# Editing a nanobody against the bacterial protein YoeB

The target is YoeB, a putative bacterial mRNA interferase. Its site spans an acidic stretch of helix, several strands, a short loop and the aromatic-rich end of the chain. All structures and outcomes here are predictions from a structural model, plausible but untested by experiment.

Target sequence: MKLVWTLSSWDDYEFWQRTDARMVEKINDLIRNAKRTPFAGLGKPEPLKGDMAGYWSRRITAEHRFVYRVSGSGSEQRLEVIQCRFHYQ

Starting nanobody: QVQLVESGGGLVRTGGSLRLSCAASGSISSHYFFKWYRQAPGLQREWIATIFSDDMTGYASSVEGRFTGSRENEETVYLYLNNLEPEDTAVYYCEVHDYRGNTRYWGQGTQVTVSS

Predicted structure:
Amino acid sequence: MKLVWTLSSWDDYEFWQRTDARMVEKINDLIRNAKRTPFAGLGKPEPLKGDMAGYWSRRITAEHRFVYRVSGSGSEQRLEVIQCRFHYQ
Amino acid sequence: QVQLVESGGGLVRTGGSLRLSCAASGSISSHYFFKWYRQAPGLQREWIATIFSDDMTGYASSVEGRFTGSRENEETVYLYLNNLEPEDTAVYYCEVHDYRGNTRYWGQGTQVTVSS
Repeated sequence: MKLVWTLSSWDDYEFWQRTDARMVEKINDLIRNAKRTPFAGLGKPEPLKGDMAGYWSRRITAEHRFVYRVSGSGSEQRLEVIQCRFHYQ
Repeated sequence: QVQLVESGGGLVRTGGSLRLSCAASGSISSHYFFKWYRQAPGLQREWIATIFSDDMTGYASSVEGRFTGSRENEETVYLYLNNLEPEDTAVYYCEVHDYRGNTRYWGQGTQVTVSS
């Protein structure tokens, strides 16, 4: 499964790299788990609604979410990371 | 501040196509999601598309398969409207959502009218 970032989600990830290595480790655990079990497992995965329909959220902390989608099939399957800082509302 | 201008609306026959565009200016950052909404007369504003990048998009079920969003660059997105029907008649709005502070910026809208 390919790992794909947006400019915004990569900026979020770099922010944690500069400021809090523990957050980076949590995000890395979520990525590994989401690759194995896209819709279940670590971080209480739940589907998003409304203007984020088709996307999923896992908890990093109370204040921060890991937002992603799995798209494609077989060798073209992708884990698309949309956001890994802040809590959308 | 972010300023948004939509364009590309117009009158089209059933089955026709249009391309809408949204140009953003001002303090654009990487924490922005571009979204398309529409509002038909007497109805609530309806989300129709979110554009994260040129190949990472999400759609409402009512338009999936007919509408396609794309992102030209950090300031410009498009919405391709295909196989238009009279119920697609609405004012189409572009929104920039800064998820850092959950601030939403809106354009003035562009009218799409689909005749039978």

Residues are numbered sequentially along each chain, not by an antibody scheme. At the start, the nanobody's Lys35, Tyr37, Trp47 and Thr50 surrounded target Asp51. CDR2 lay against the strands, and CDR3 reached the helix and the chain's end. Each design was made from, and compared with, the best so far, called the reference.

## G101T

With G101T in CDR3, predicted binding was improved, and the design became the reference. Neither glycine nor threonine touched the target steadily, although the nanobody's His31 gained packing against target Phe86. Threonine restricts the backbone more than glycine and may have steadied the loop, but the contacts do not establish this.

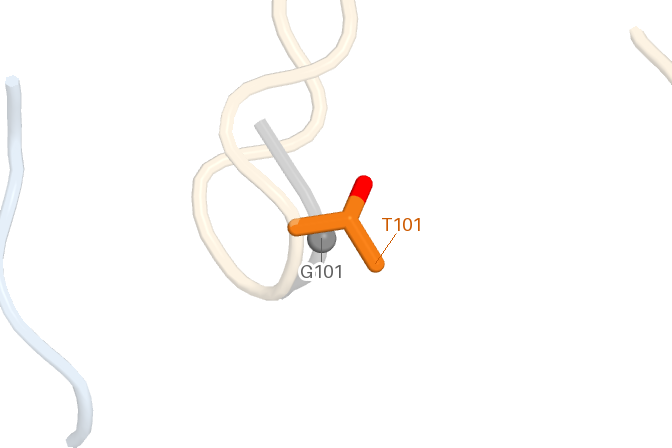
G101T, with the old side chain in gray and the new in orange; target residues, blue in close-ups, are too distant to appear here. Only one of the repeated predictions is pictured each time, with dashes for its possible hydrogen bonds; the text counts only contacts that most of the models share.

## F33L, D55G, R100K and N102S

Together, F33L, D55G, R100K and N102S were predicted to make binding much weaker, and no reliable pose emerged. In the reference, Phe33 rested on target Ile82 and Tyr88, Arg100 lay against target Phe86, and Asn102 hydrogen-bonded to the target backbone at His87 and Gln89. Smaller side chains may have loosened several contacts at once.

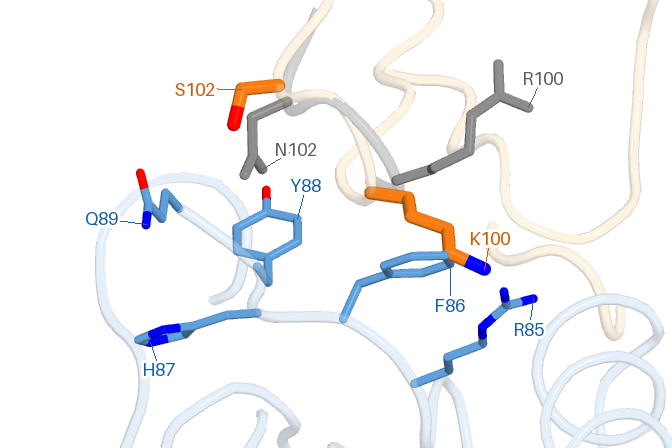
N102S and R100K, overlaid on the reference pose near target Phe86, His87 and Gln89.

## S30G, F33W, D55N and M56N

The design with S30G, F33W, D55N and M56N was predicted to bind far worse. Trp33 added a contact with target Met52, but Gly30 lost serine's hydrogen bond to target Asp11. Asn56 gave up methionine's packing on target Val4, Thr6 and Glu80 and touched Arg69 instead. The unedited Asp54 also came near target Glu80, a potentially repulsive pairing. No single edit could be blamed.

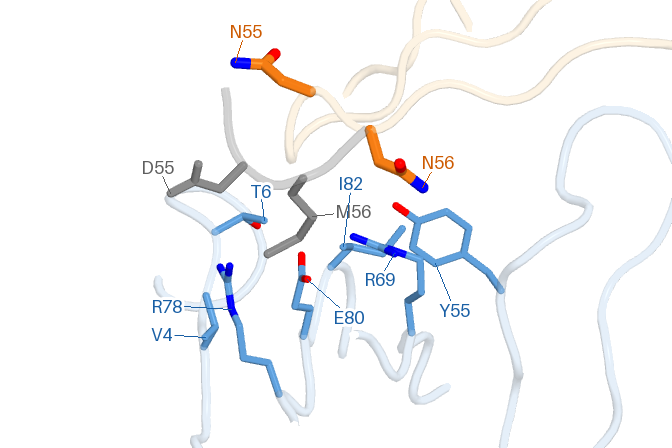
M56N and D55N, with target Val4, Thr6, Arg69 and Glu80.

## F33W, D54S, T57I and Y99R

F33W, D54S, T57I and Y99R improved predicted binding, and all four were kept. In CDR1, the larger ring of Trp33 covered target Met52 and Gln83 as well as Ile82 and Tyr88. In CDR3, Arg99 replaced tyrosine's hydrogen bond to target Asp12 with a salt bridge, and bonded to Gln83 and the Arg85 backbone. Ser54 made no steady contact, and Ile57 only grazed the target. Broader packing and charge pairing plausibly helped, though neither was isolated.

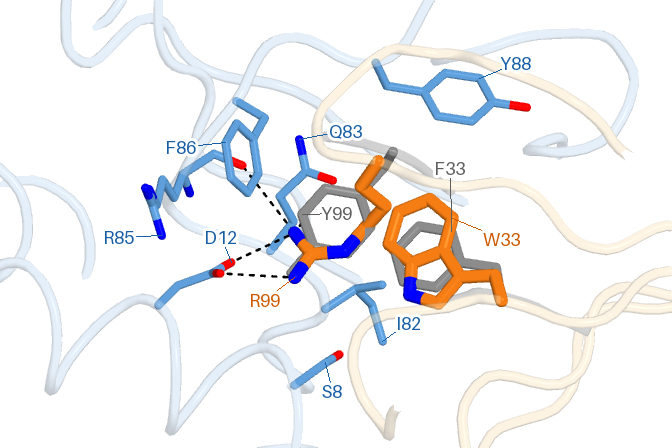
Y99R and F33W, with target Asp12, Ile82, Gln83, Arg85 and Tyr88.

## M56N, H97Y and T103E

With M56N, H97Y and T103E, the nanobody was predicted to bind more tightly, and these edits were carried forward. This time Asn56, in CDR2, hydrogen-bonded to target Tyr55, Arg69 and Glu80. An amide both donates and accepts hydrogen bonds, which suits such a mixed polar patch. Tyr97 kept histidine's packing on target Tyr88 and added a bond to the Gln89 backbone, while Glu103 made no steady contact. The gain came despite the loss of Asn102's bonds to the target backbone and Arg104's salt bridge to target Asp51.

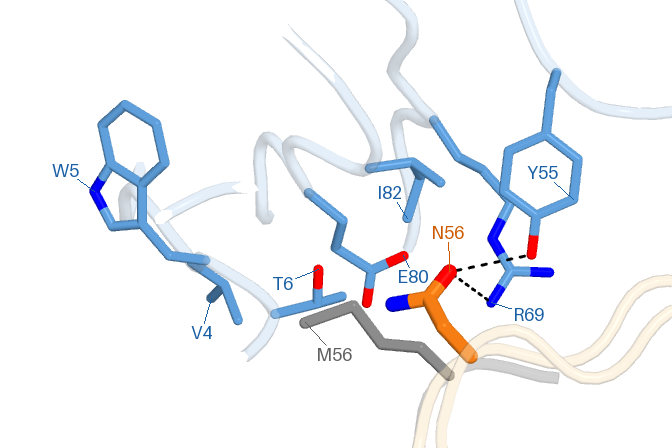
M56N, with target Thr6, Tyr55, Arg69, Glu80 and Ile82.

## S53I, G58H, Y97T and R104Q

Predicted binding was sharply reduced by S53I, G58H, Y97T and R104Q, with no dependable pose. Tyr97 and Arg104 had both held target Tyr88 and Gln89, which shorter residues might not reach. The two CDR2 edits also added bulk where the reference had only skimmed the target.

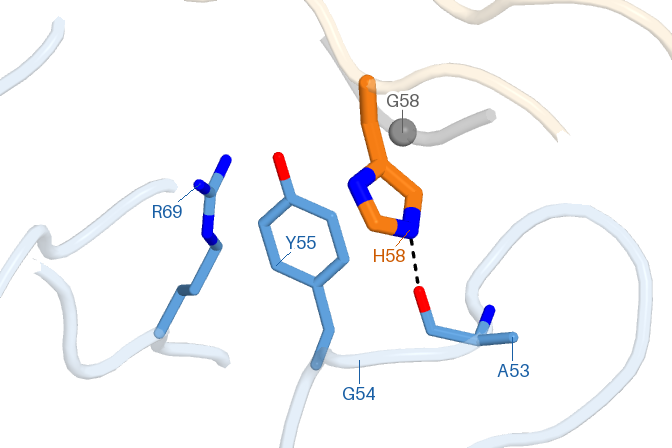
G58H, with target Ala53, Gly54, Tyr55 and Arg69.

## N56H, I57L, R99I and N102S

The combination of N56H, I57L, R99I and N102S was predicted to bind much more weakly and could not be placed with confidence. Isoleucine cannot reproduce Arg99's salt bridge to target Asp12, and histidine may not fit the hydrogen-bond network of Asn56. Either change could have contributed.

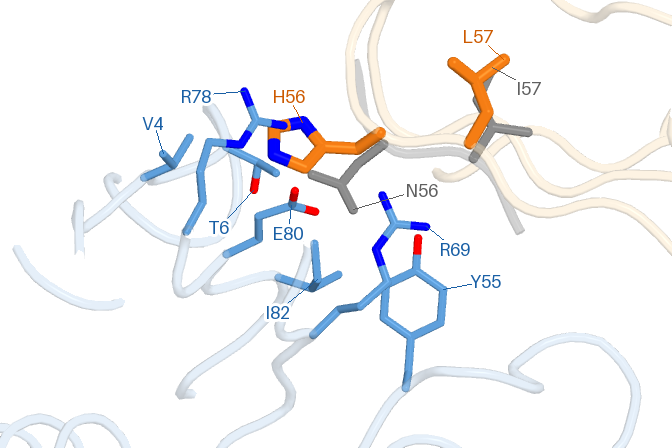
N56H and I57L, with target Tyr55, Arg69, Glu80 and Ile82.

## F52Y

F52Y alone, in CDR2, reduced predicted binding. Tyrosine packed against the same target residues as phenylalanine: Met52, Tyr55 and Ile82. Its hydroxyl found no hydrogen-bond partner on the target and may have been costly to bury in this largely nonpolar patch. Contacts elsewhere showed both gains and losses.

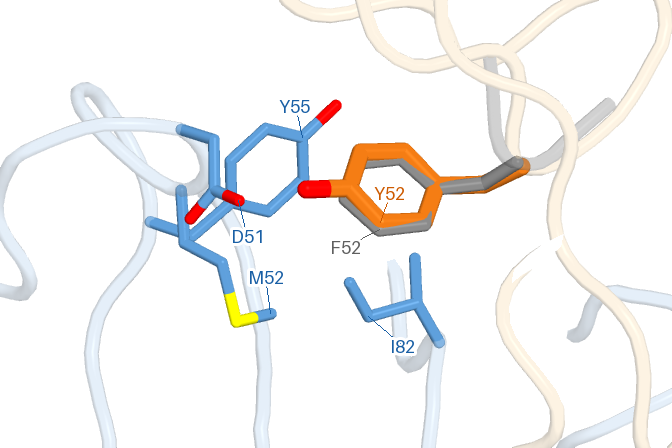
F52Y, with target Met52, Tyr55 and Ile82.

## W33Y, N56L, Y97H and R99Y

W33Y, N56L, Y97H and R99Y gave far worse predicted binding and a shifted pose. Tyr33 bonded to target Gln83 but left Met52 and Ile82. Leu56 lost asparagine's hydrogen bonds, His97 lost the bond to target Gln89, and Tyr99 met target Asp12 without a positive charge. The losses probably accumulated.

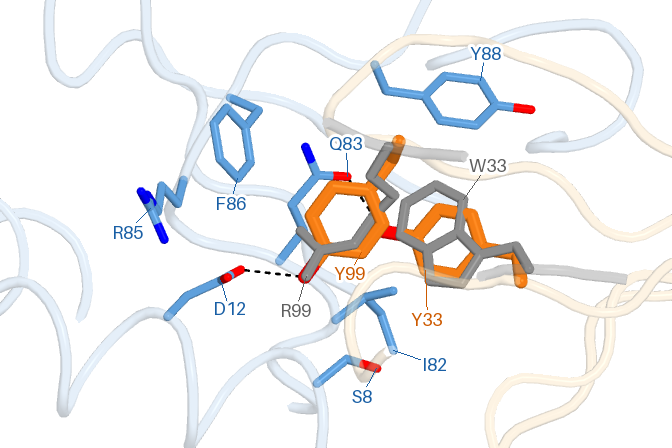
R99Y and W33Y, with target Asp12, Ile82, Gln83 and Tyr88.

## I57Y and R100Y

After I57Y and R100Y, the design was predicted to bind far more weakly. Tyr57 retained the backbone bond to target Arg69 and added one to Tyr55, while Tyr100 packed on target Phe86 as arginine had. Arg99 lost its own packing on that ring, but the contacts hardly explain so large a drop.

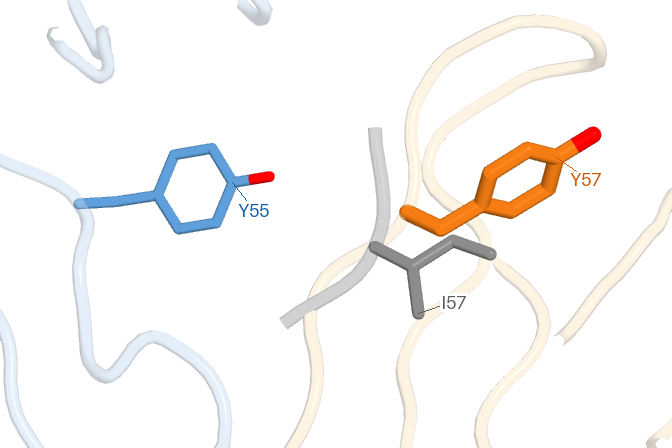
I57Y, beside target Tyr55.

## N56L

On its own, N56L was predicted to make the nanobody bind worse. Leucine packed against target Thr6 and Glu80 but could not hydrogen-bond to Tyr55, Arg69 or Glu80. Since the two side chains are similar in size, this comparison suggests that asparagine's value lay in its polar amide.

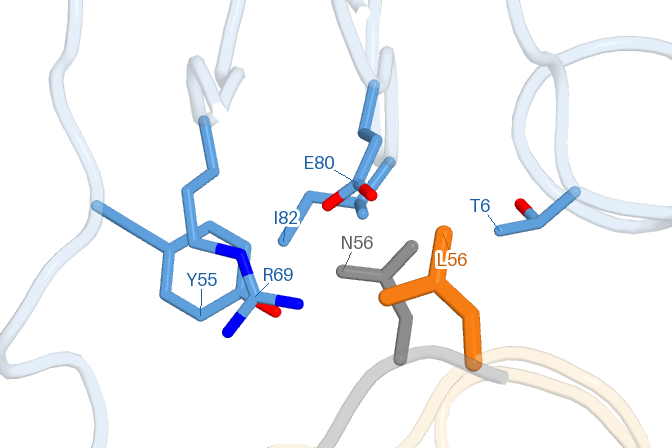
N56L, with target Thr6, Tyr55, Arg69 and Glu80.

## N56Q, Y97N, R99K and R100W

N56Q, Y97N, R99K and R100W greatly reduced predicted binding and left the pose uncertain. Glutamine keeps an amide but extends it, and lysine keeps a charge but lacks arginine's broad hydrogen-bonding group. Either might have disturbed a polar network, as might removing the Tyr97 ring from beside target Tyr88.

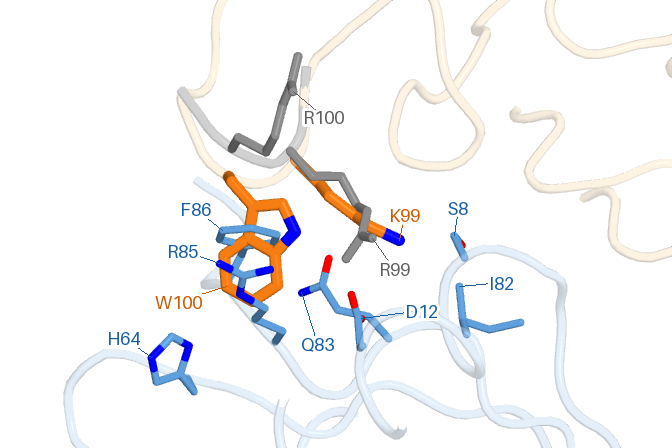
R99K and R100W, overlaid on the reference pose near target Asp12, Gln83 and Phe86.

## S29F, W33F, Y97H and R99Y

The design carrying S29F, W33F, Y97H and R99Y was predicted to bind much worse, again without a trustworthy pose. Ser29 had made no steady contact. The other edits restored starting residues, and so probably surrendered Trp33's wider packing, Tyr97's bond to target Gln89 and Arg99's salt bridge.

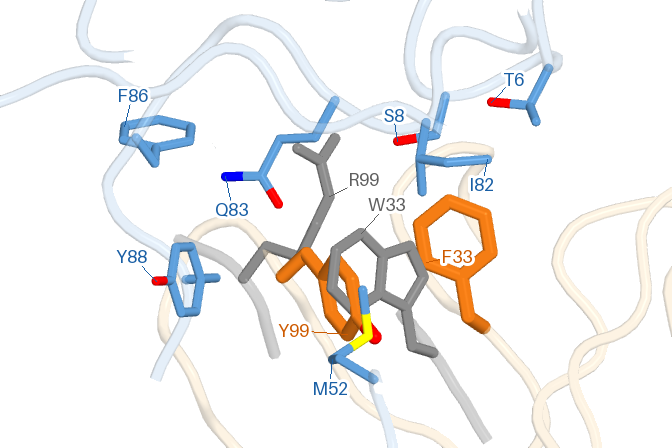
R99Y and W33F, with target Met52, Ile82, Gln83, Phe86 and Tyr88.

## S30N and D55N

Predicted binding was improved by S30N and D55N, which entered the reference. Asn30, in CDR1, preserved the hydrogen bond to target Asp11. Asn55, like aspartate, only brushed target Arg69, while the nanobody's Ser53 gained packing on target Thr6. Removing a negative charge near target Glu80 may have helped, but these small contact changes leave the cause open.

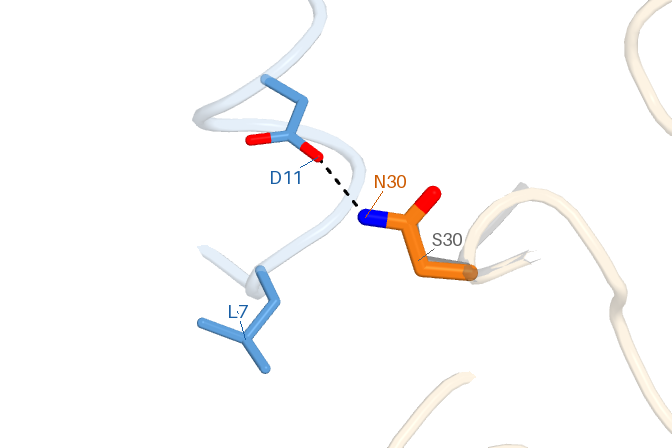
S30N, with target Leu7 and Asp11.

## K35Y

The single edit K35Y, in CDR1, was predicted to weaken binding greatly. Lysine had formed a salt bridge with target Asp51, and had both packed against and hydrogen-bonded to Tyr88. Tyrosine kept only the packing on Asp51. That acid probably needs a positive partner, especially with the nanobody's Glu95 close by.

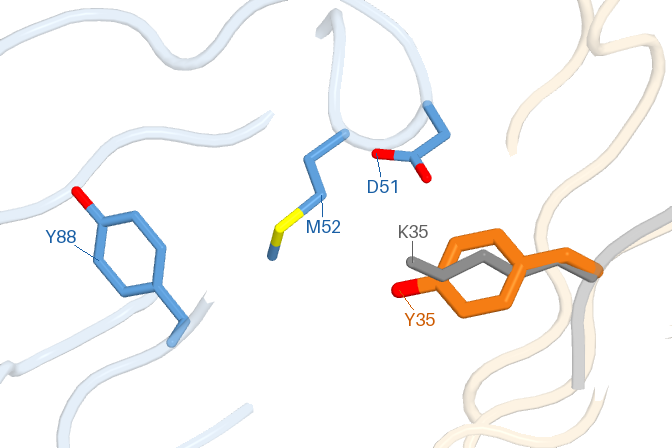
K35Y, with target Asp51, Met52 and Tyr88.

## H31F, N56L and R104Y

With H31F, N56L and R104Y, predicted binding was heavily reduced and no pose was convincing. N56L had already been unfavorable alone. Replacing Arg104 also put its bonds to target Tyr88 and Gln89 at risk, whereas His31 had made only marginal contact.

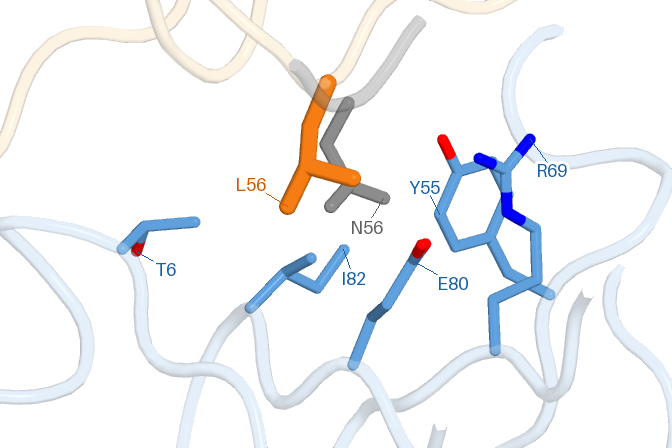
N56L, with target Tyr55, Arg69, Glu80 and Ile82.

## T50G, I57V and R99S

T50G, I57V and R99S yielded a design predicted to bind far worse, with no well-defined pose. Glycine lacks a side chain to replace Thr50's bond to the backbone of target Asp51, and serine is short and uncharged where Arg99 had paired with target Asp12. Their separate costs remained unknown.

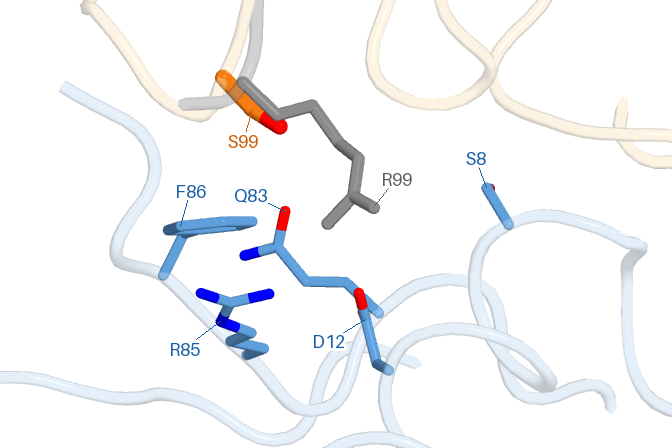
R99S, overlaid on the reference pose near target Asp12, Gln83, Arg85 and Phe86.

## The final design

The best design overall carried S30N, F33W, D54S, D55N, M56N, T57I, H97Y, Y99R, G101T and T103E. It was predicted to bind far more tightly than the starting nanobody, with a confidently modelled interface.

Final nanobody: QVQLVESGGGLVRTGGSLRLSCAASGSISNHYWFKWYRQAPGLQREWIATIFSSNNIGYASSVEGRFTGSRENEETVYLYLNNLEPEDTAVYYCEVYDRRTNERYWGQGTQVTVSS

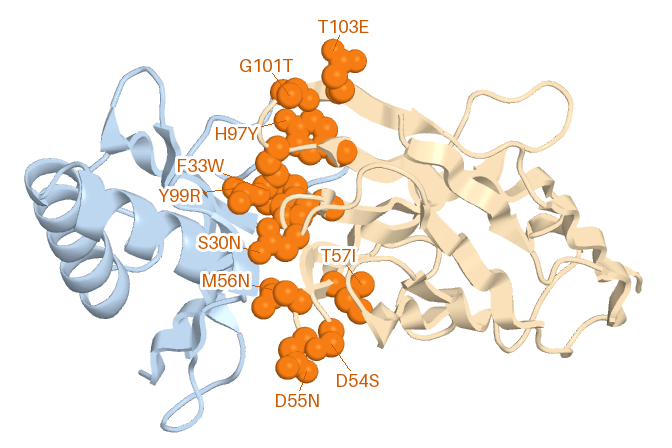
The final complex, with the target in pale blue, the nanobody in pale orange and the changed side chains as orange spheres.

## What this target wants from a binder

Single edits gave the clearest evidence. The predictions favor a positively charged Lys35 against target Asp51, a small polar Asn56 among target Tyr55, Arg69 and Glu80, and a nonpolar Phe52 on target Met52, Tyr55 and Ile82. They also favor threonine over glycine at nanobody position 101, although it makes no steady contact.

Combined edits give more tentative support to a broad Trp33 ring over target Met52, Ile82 and Tyr88, to Arg99 paired with target Asp12, and to Tyr97 and Arg104 holding the target's last residues. Asn30 supplies a hydrogen bond to target Asp11, while Tyr37, Trp47 and Thr50 complete the enclosure of target Asp51.

The predictions argue against tyrosine at nanobody positions 35 or 52, against leucine at 56, and against replacing several established contact residues at once.